A proline near the start of the target, a tryptophan synthase beta chain-like protein, sits where the heavy and light chains of an antibody Fv meet. Charged and polar residues lie on either side of it.

Target sequence: MDMISEQARSSPRQRKNHNFHQHSDRVQRFLNVLQPGTYVRPHRHVRPEDANGFEFFLVLQGAIGILILDEAGTVIHTERISATGTTRGVELGQGMFHTLIALEPDTVMFELKEGPYIPMDDKDFLQQFPLENTPEAKHWIQTWETHFR

Starting antibody: VH: DVQLQESGPSLVKPSQTLSLTCSVTGDSMNDDDYSWIRKFPGNRLEYMGYVADDGGTFYNPSLKSRISITRDTSKNQYYLDLNSVTTEDTATYYCANLSENYWGQGTLVTVSA VL: DIVLTQSPATLSVTPGNSVSLSCRASQSIDLNLHWYQQKSHESPRLLIKAASKLESGIPSRFSGSGSGTDFTLSINSVETEDFGMYFCQQSEDLPLTFGGGTKLEIK

Modelled complex:
């Protein structure tokens, strides 16, 4: 965990994933390291009917704030997940629009999801939200942070 | 082991486009950002920008609209295009994966009439 | 842009002595400061990441300290192979920036 956190600090985006799976594996399992200020564009995962589109998050270090949004981009539910708190993990069902923010430095989370084996399986972004590395994205991070104060 | 190698012309005329290729060989186990950095005569280093695994980019505002960084995932190659060069663009150009500490050997590009 | 100011510009030292190199940031960069060595005609060589973490394969005579705005690279008992340029680099904000460098030379 400490090495991956150091690599994330060296990244121009201040984040780092570490894959335990190979590209061909069905089950994707990896660590994500995030810093406060990391922007994740609100999105959902849509999979074919015969695939399980869940995402499982477990916080190993630090804390994250998960935000569930509707199609208009309104926050409809929030969840604080931390390594030392009462809620340490969460599973999101298929088709839920969401984003997350790091609430503490050097936040490490474990993710588990079923991998996409078809070319069409990508993130379905809420297009009203900005791209990474824009002043508007920083504003959204600050706004989202207020939900966890 | 992962290796990065820059290639392209060593001499470019003013007003032309500087085009460089970063070729990545070996096993990259993580989906990382790849950056371009240059070193001017006199040992000044400048971060030029990156392209991410999802195609997202960042360009140093000092380069304004002159810069483009792209990737070809089928060839595991990354490209730098710098338009409208002047002699002030003479530098050694590096590609790098900063989170994994992978650097190319660098390629000197001289901009001269 | 975050400005990194390195001092001194040149440092002359007799092998076996210890030295410290300074890097000061124009605003807080937390621990997001990295140290590189670069010798003539070589790529930058990462020494210290995240202010104080020694990179794998780097001799233990190198160490880093600091946080926020003031950072130090220390070399205990300088060896002849250590002469060259040293750069600090911040990763707190884009664009990433480098210091102007410190040249370490034999006295």
């Amino acid at each position: 965990m400490d090495m991956i956190s150091e690599q994330a600090r060296s990244s121009p985006r201040q984040r780092k994933n570490h894959n335990f799976h190979q590209h061909s594996d069905r089950v994707q399992r990896f660590l994500n390291v995030l810093q406060p200020g990391t922007y994740v564009r609100p999105h959902r995962h849509v999979r074919p009917e015969d695939a399980n589109g869940f995402e499982f998050f477990l916080v190993l270090q630090g804390a994250i704030g998960i935000l569930i949004l509707d199609e208009a981009g309104t926050v409809i539910h929030t969840e604080r997940i931390s390594a030392t708190g009462t809620t340490r993990g969460v599973e999101l069902g298929q088709g839920m629009f969401h984003t997350l923010i790091a609430l503490e430095p050097d936040t490490v989370m474990f993710e588990l999801k079923e991998g996409p084996y078809i070319p069409m399986d990508d993130k379905d972004f809420l297009q009203q939200f900005p791209l990474e590395n824009t002043p508007e994205a920083k504003h959204w991070i600050q706004t989202w942070e207020t939900h966890f104060r | 082991d992962v290796q990065l190698q820059e290639s392209g012309p060593s001499l470019v005329k003013p007003s032309q486009t500087l085009s460089l290729t970063c070729s990545v060989t070996g096993d990259s186990m993580n989906d990382d950002d790849y950056s371009w950095i240059r070193k001017f005569p006199g040992n000044r280093l400048e971060y030029m920008g990156y392209v991410a695994d999802d195609g997202g980019t960042f360009y140093n505002p000092s380069l304004k609209s002159r810069i483009s960084i792209t990737r070809d995932t089928s060839k595991n190659q990354y490209y730098l295009d710098l338009n409208s060069v002047t002699t002030e663009d003479t530098a050694t150009y590096y590609c790098a994966n900063l989170s994994e500490n992978y650097w190319g050997q660098g390629t000197l590009v001289t901009v001269s009439a | 842009d975050i400005v990194l100011t390195q001092s001194p510009a040149t440092l002359s030292v007799t092998p076996g002595n210890s030295v410290s190199l300074s890097c000061r940031a124009s605003q807080s960069i937390d621990l997001n400061l990295h140290w590189y060595q670069q010798k003539s005609h070589e790529s930058p060589r990462l020494l210290i990441k995240a202010a104080s973490k020694l990179e794998s394969g780097i001799p233990s005579r190198f160490s880093g300290s600091g946080s926020g705005t003031d950072f130090t690279l220390s070399i205990n008992s300088v060896e002849t192979e250590d002469f060259g340029m040293y750069f600090c680099q911040q990763s707190e904000d884009l664009p990433l920036t480098f210091g102007g460098g410190t040249k370490l030379e034999i006295k």

Every structure and every effect on binding here comes from computational prediction, and none is measured. Antibody residues carry H: or L: for the heavy or light chain, target residues have no prefix, and numbering is sequential along each chain. Each variant is built on the best design so far, the template.

## H:D31L and H:D32N

In CDR-H1, H:D31 only grazes N17, N19 and H23, while H:D32 forms a salt bridge with K16. What happens when both charges go?

Result: The modelled interaction gets stronger, and this variant becomes the template. H:N32 rests against N17 and hydrogen-bonds to its backbone, while H:L31 brushes K16. Nearby, H:M29 gains packing with N19 and H21, and the H:N30 backbone bonds to K16, although H:D33 and H:D53 lose their salt bridges to R13. A closer fit along the target's strand probably outweighs the lost charge pairs, but neither substitution can be credited alone.

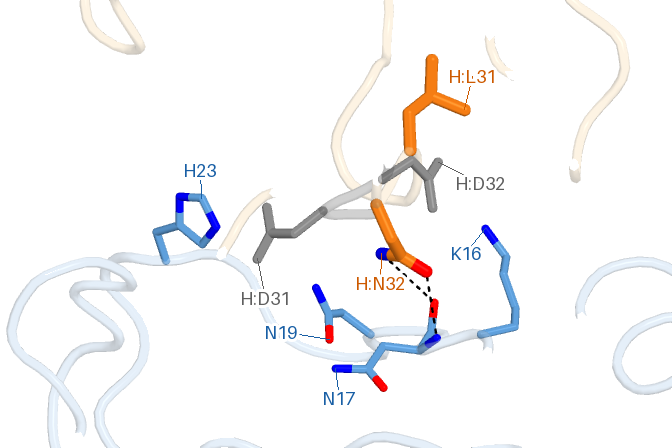
H:D31L and H:D32N with K16, N17, N19 and H23, showing old side chains in gray, new ones in orange and target residues in blue. Throughout, dashed lines are the polar contacts of just the one model drawn; only those that persist from model to model count as bonds in the text.

## H:D33I and L:L94S

H:D33 hydrogen-bonds to S11 and lies against the proline, P12, which L:L94 in CDR-L3 also touches. What if the polar position turns hydrophobic and the hydrophobic one polar?

Result: The modelled interaction gets much weaker. No reliable pose emerges, perhaps because the S11 bond and part of the cover around P12 disappear together.

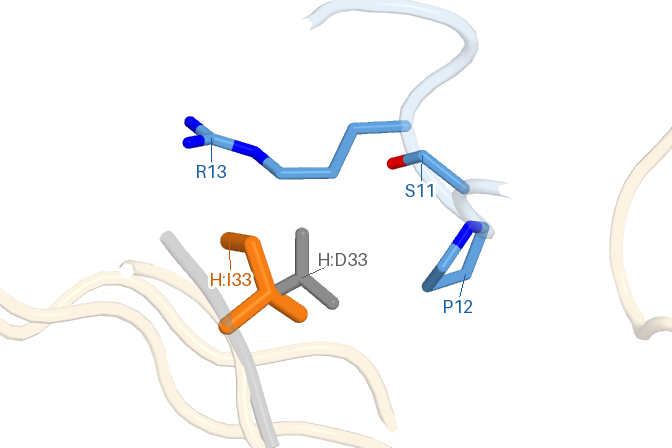
H:D33I laid onto the template's pose, with S11, P12 and R13.

## H:F58V and L:D30L

H:F58 in CDR-H2 leans on N133, and L:D30 in CDR-L1 makes a salt bridge with R9. How do two aliphatic side chains fare instead?

Result: The modelled interaction is far weaker, and the antibody cannot be placed with confidence. Losing the ring, the charge or both could be responsible.

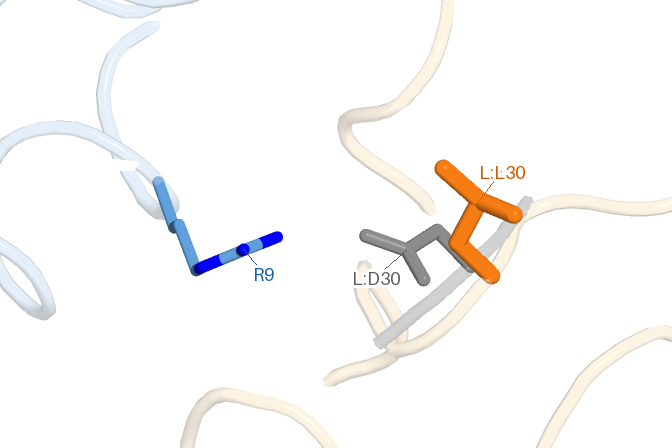
L:D30L laid onto the template's pose, beside R9.

## H:L31F and H:Y50G

H:L31 hardly reaches K16, whereas H:Y50 in CDR-H2 packs against P12 and R13 and hydrogen-bonds to E132 and N133. What comes of adding one ring and removing another?

Result: A much weaker modelled interaction, with no dependable pose. The well-connected tyrosine is the likelier loss, though this pair cannot establish that.

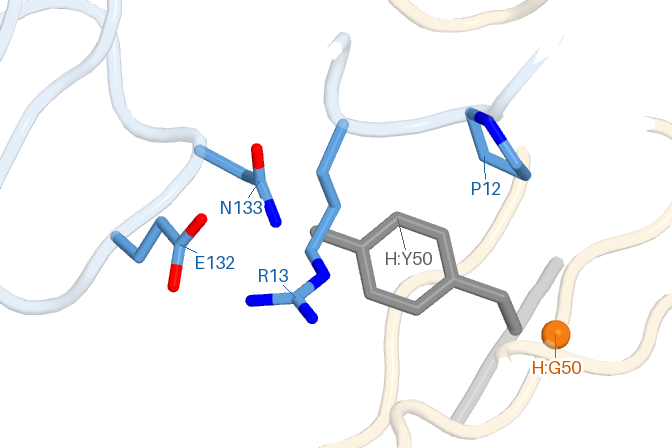
H:Y50G with P12, R13, E132 and N133.

## H:F58W

The ring of H:F58 touches N133. What does a larger ring do there?

Result: The modelled interaction weakens. Tryptophan keeps the packing and bonds to the N133 backbone, but the pose shifts. H:D53 regains its R13 salt bridge, while the hydrogen bonds from H:Y50 to E132 and from the H:T57 backbone to N133 are lost. The extra bulk seems to displace its neighbours.

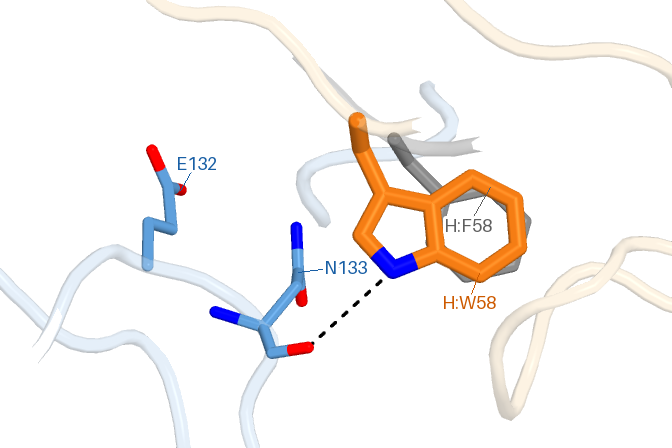
H:F58W beside E132 and N133.

## H:Y50W

H:Y50 combines packing against P12 and R13 with bonds to E132 and N133. How does tryptophan compare?

Result: The modelled interaction gets weaker. H:W50 lies against P12, R13 and E132 but makes neither hydrogen bond, and H:T57 loses its bond to N133. Aromatic surface apparently does only part of the tyrosine's job.

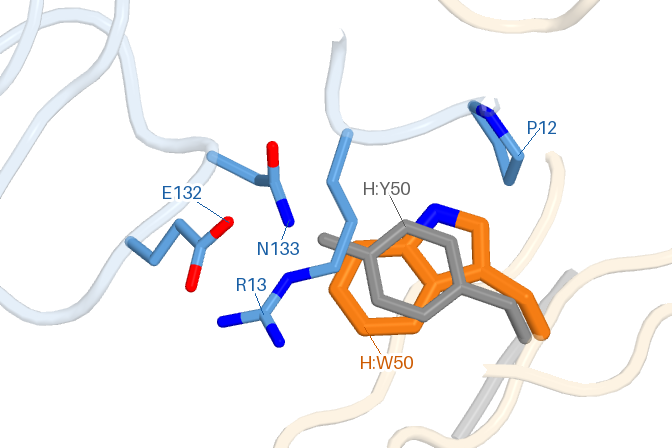
H:Y50W among P12, R13, E132 and N133.

## L:H34N and L:K49Q

On the target's helix, L:H34 of CDR-L1 touches S10, and the framework residue L:K49 packs against E6 and forms a salt bridge with it. What if both become amides?

Result: The modelled interaction is about the same, and the template stays. Both new side chains hydrogen-bond to S10, L:Q49 touches E6 and S10, and L:N32 and L:S91 add packing along the helix. These gains may offset the salt bridge.

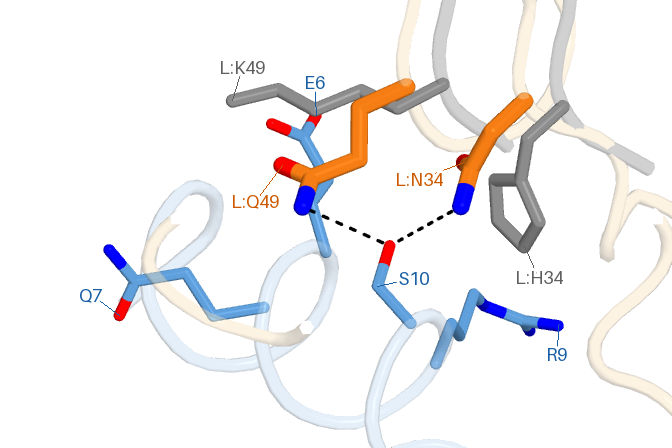
L:H34N and L:K49Q with E6, Q7, R9 and S10.

## L:D30W and L:L94E

L:D30 pairs with R9, and L:L94 rests on P12. What follows from making the first bulky and the second acidic?

Result: The modelled interaction weakens sharply. The antibody adopts a different pose, with L:W30 against V46 and E49, and L:E94 skimming Y117 and P119. Plausibly the original pose suffers from losing an acid near R9, gaining one beside the nonpolar proline, or both.

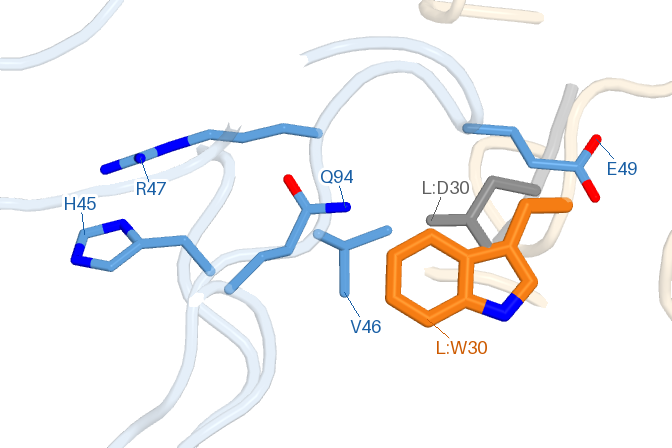
L:D30W with H45, V46, R47, E49 and Q94, the template laid onto the new pose.

## H:E100K

H:E100 in CDR-H3 touches Q7 and K16 and forms a salt bridge with the latter. What does reversing its charge do?

Result: The modelled interaction becomes far weaker, leaving the pose uncertain. An attraction to K16 has presumably turned into repulsion.

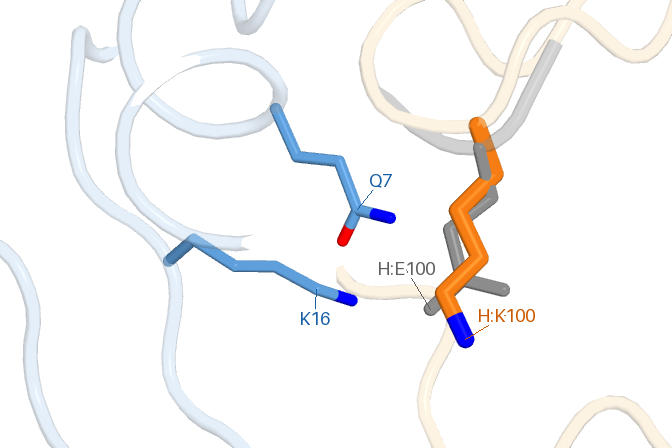
H:E100K beside Q7 and K16.

## H:A52T and L:D93N

H:A52 in CDR-H2 sits against R13, and L:D93 in CDR-L3 forms a salt bridge with K138. How does the interface respond to a branched side chain and a neutral amide?

Result: With a much weaker modelled interaction and no trustworthy pose. Crowding at R13 and the lost charge pair are both possible causes.

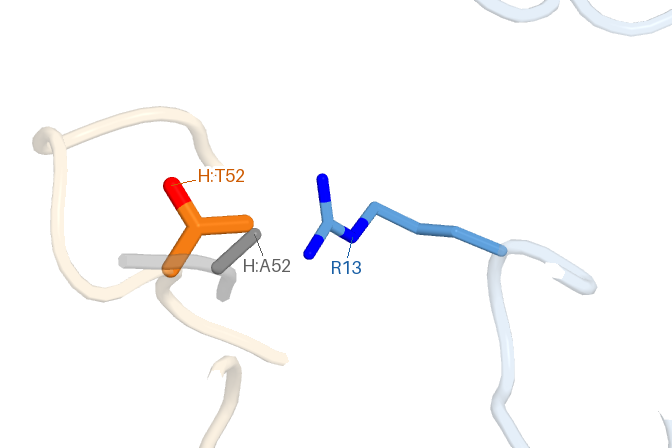
H:A52T next to R13.

## H:L31G

H:L31 makes only glancing contact with K16. What happens without its side chain?

Result: The modelled interaction gets far weaker. Glycine has no lasting target contact, the H:T57 bond to N133 goes, and H:D33 and H:D53 recover their salt bridges to R13. These contacts do not explain so large a drop; glycine may make the loop too flexible.

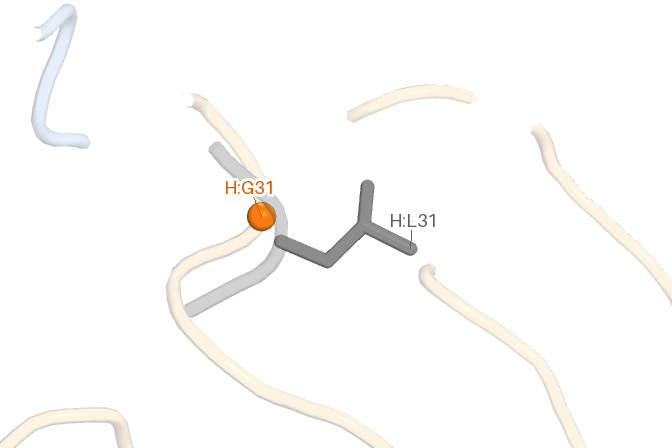
H:L31G, with no target residue close enough to draw.

## H:D33S and H:F58L

H:D33 engages S11 and P12, while H:F58 meets N133. What if both shrink, one staying polar and the other hydrophobic?

Result: The modelled interaction is much weaker, and no convincing pose is found. Shape or charge may matter beyond polarity, though the two effects cannot be separated.

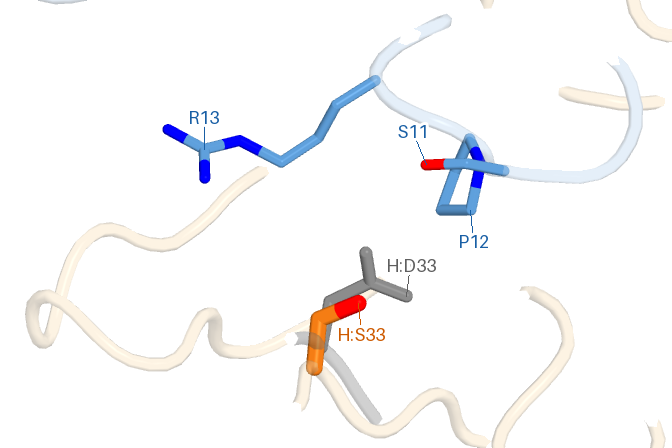
H:D33S laid onto the template's pose, with S11, P12 and R13.

## H:Y50S

H:Y50 links P12 and R13 to E132 and N133. What does a hydroxyl without the ring achieve?

Result: The modelled interaction weakens greatly, without a reliable pose. Serine is probably too short to span the two loops. Taken with the tryptophan variant, this suggests that both ring and hydroxyl count.

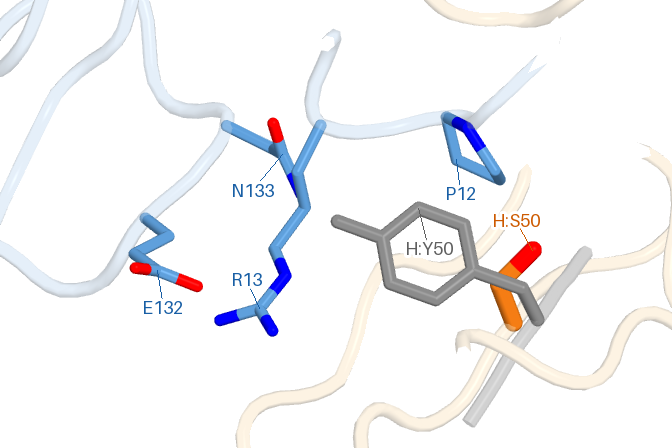
H:Y50S with P12, R13, E132 and N133.

## L:K49Q

L:K49 lies against E6 and pairs with its charge. What does glutamine do here when L:H34 is left alone?

Result: The modelled interaction hardly changes, so the template is kept. L:Q49 still touches E6 and bonds to S10, while L:N32, L:A50 and L:S91 gain packing on the helix. This salt bridge appears replaceable.

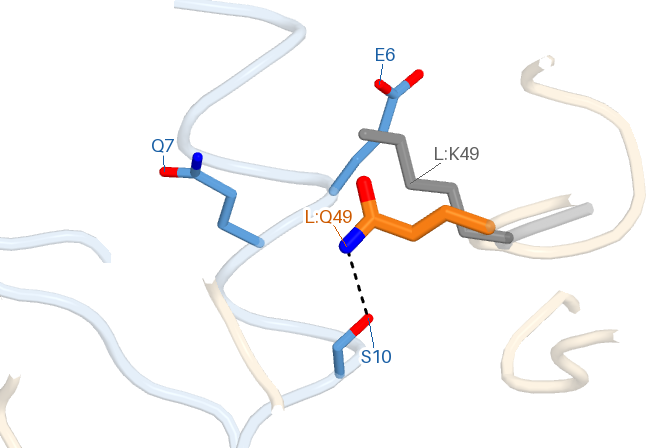
L:K49Q beside E6, Q7 and S10.

## H:L98F

H:L98 in CDR-H3 just brushes S10 and P12. How does an aromatic ring fare in its place?

Result: The modelled interaction gets stronger, and the substitution joins the template. H:F98 packs against P12 and L:S91 against S10, although the H:S99 contact with S11, the L:N32 bond to R9 and the L:K49 salt bridge are lost. Aromatic rings pair well with proline, and this one likely fills space that leucine leaves open.

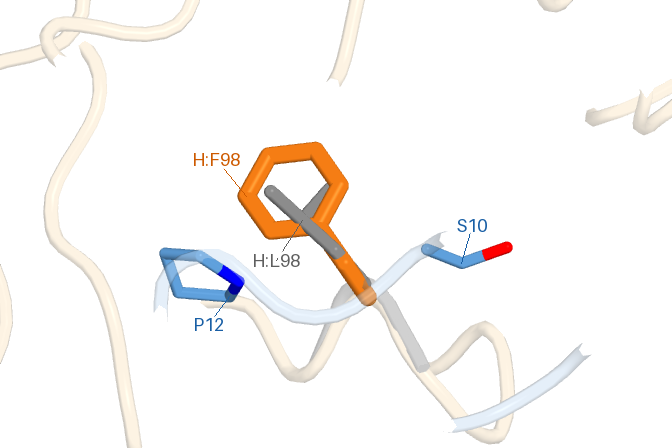
H:L98F with S10 and P12.

## What does this target want?

The best design carries H:D31L, H:D32N and H:L98F. Its modelled interaction is far stronger than the starting antibody's, and its interface is predicted with moderate confidence.

Final antibody: VH: DVQLQESGPSLVKPSQTLSLTCSVTGDSMNLNDYSWIRKFPGNRLEYMGYVADDGGTFYNPSLKSRISITRDTSKNQYYLDLNSVTTEDTATYYCANFSENYWGQGTLVTVSA VL: DIVLTQSPATLSVTPGNSVSLSCRASQSIDLNLHWYQQKSHESPRLLIKAASKLESGIPSRFSGSGSGTDFTLSINSVETEDFGMYFCQQSEDLPLTFGGGTKLEIK

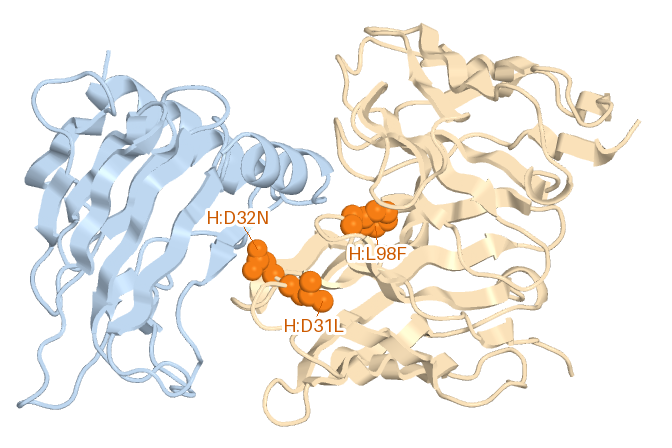
The final complex, with the target in pale blue, the antibody in pale orange and the substituted side chains as orange spheres.

The predictions favor enclosing P12 with aromatic H:Y50 and H:F98, alongside L:L94, L:L96 and H:D33. Tyrosine suits its position because it also bonds to E132 and N133, with H:F58 packing beside it. They also favor an acid at H:100 facing K16, and the neutral pair H:L31 and H:N32 in the loop that follows the target's strand. L:49 accepts lysine or glutamine.

They disfavor glycine at H:31, lysine at H:100, a small residue at H:50, and tryptophan at H:50 or H:58. The acids H:D33, L:D30 and L:D93, the small H:A52 and the hydrophobic L:L94 seem worth keeping, though that evidence comes only from paired substitutions.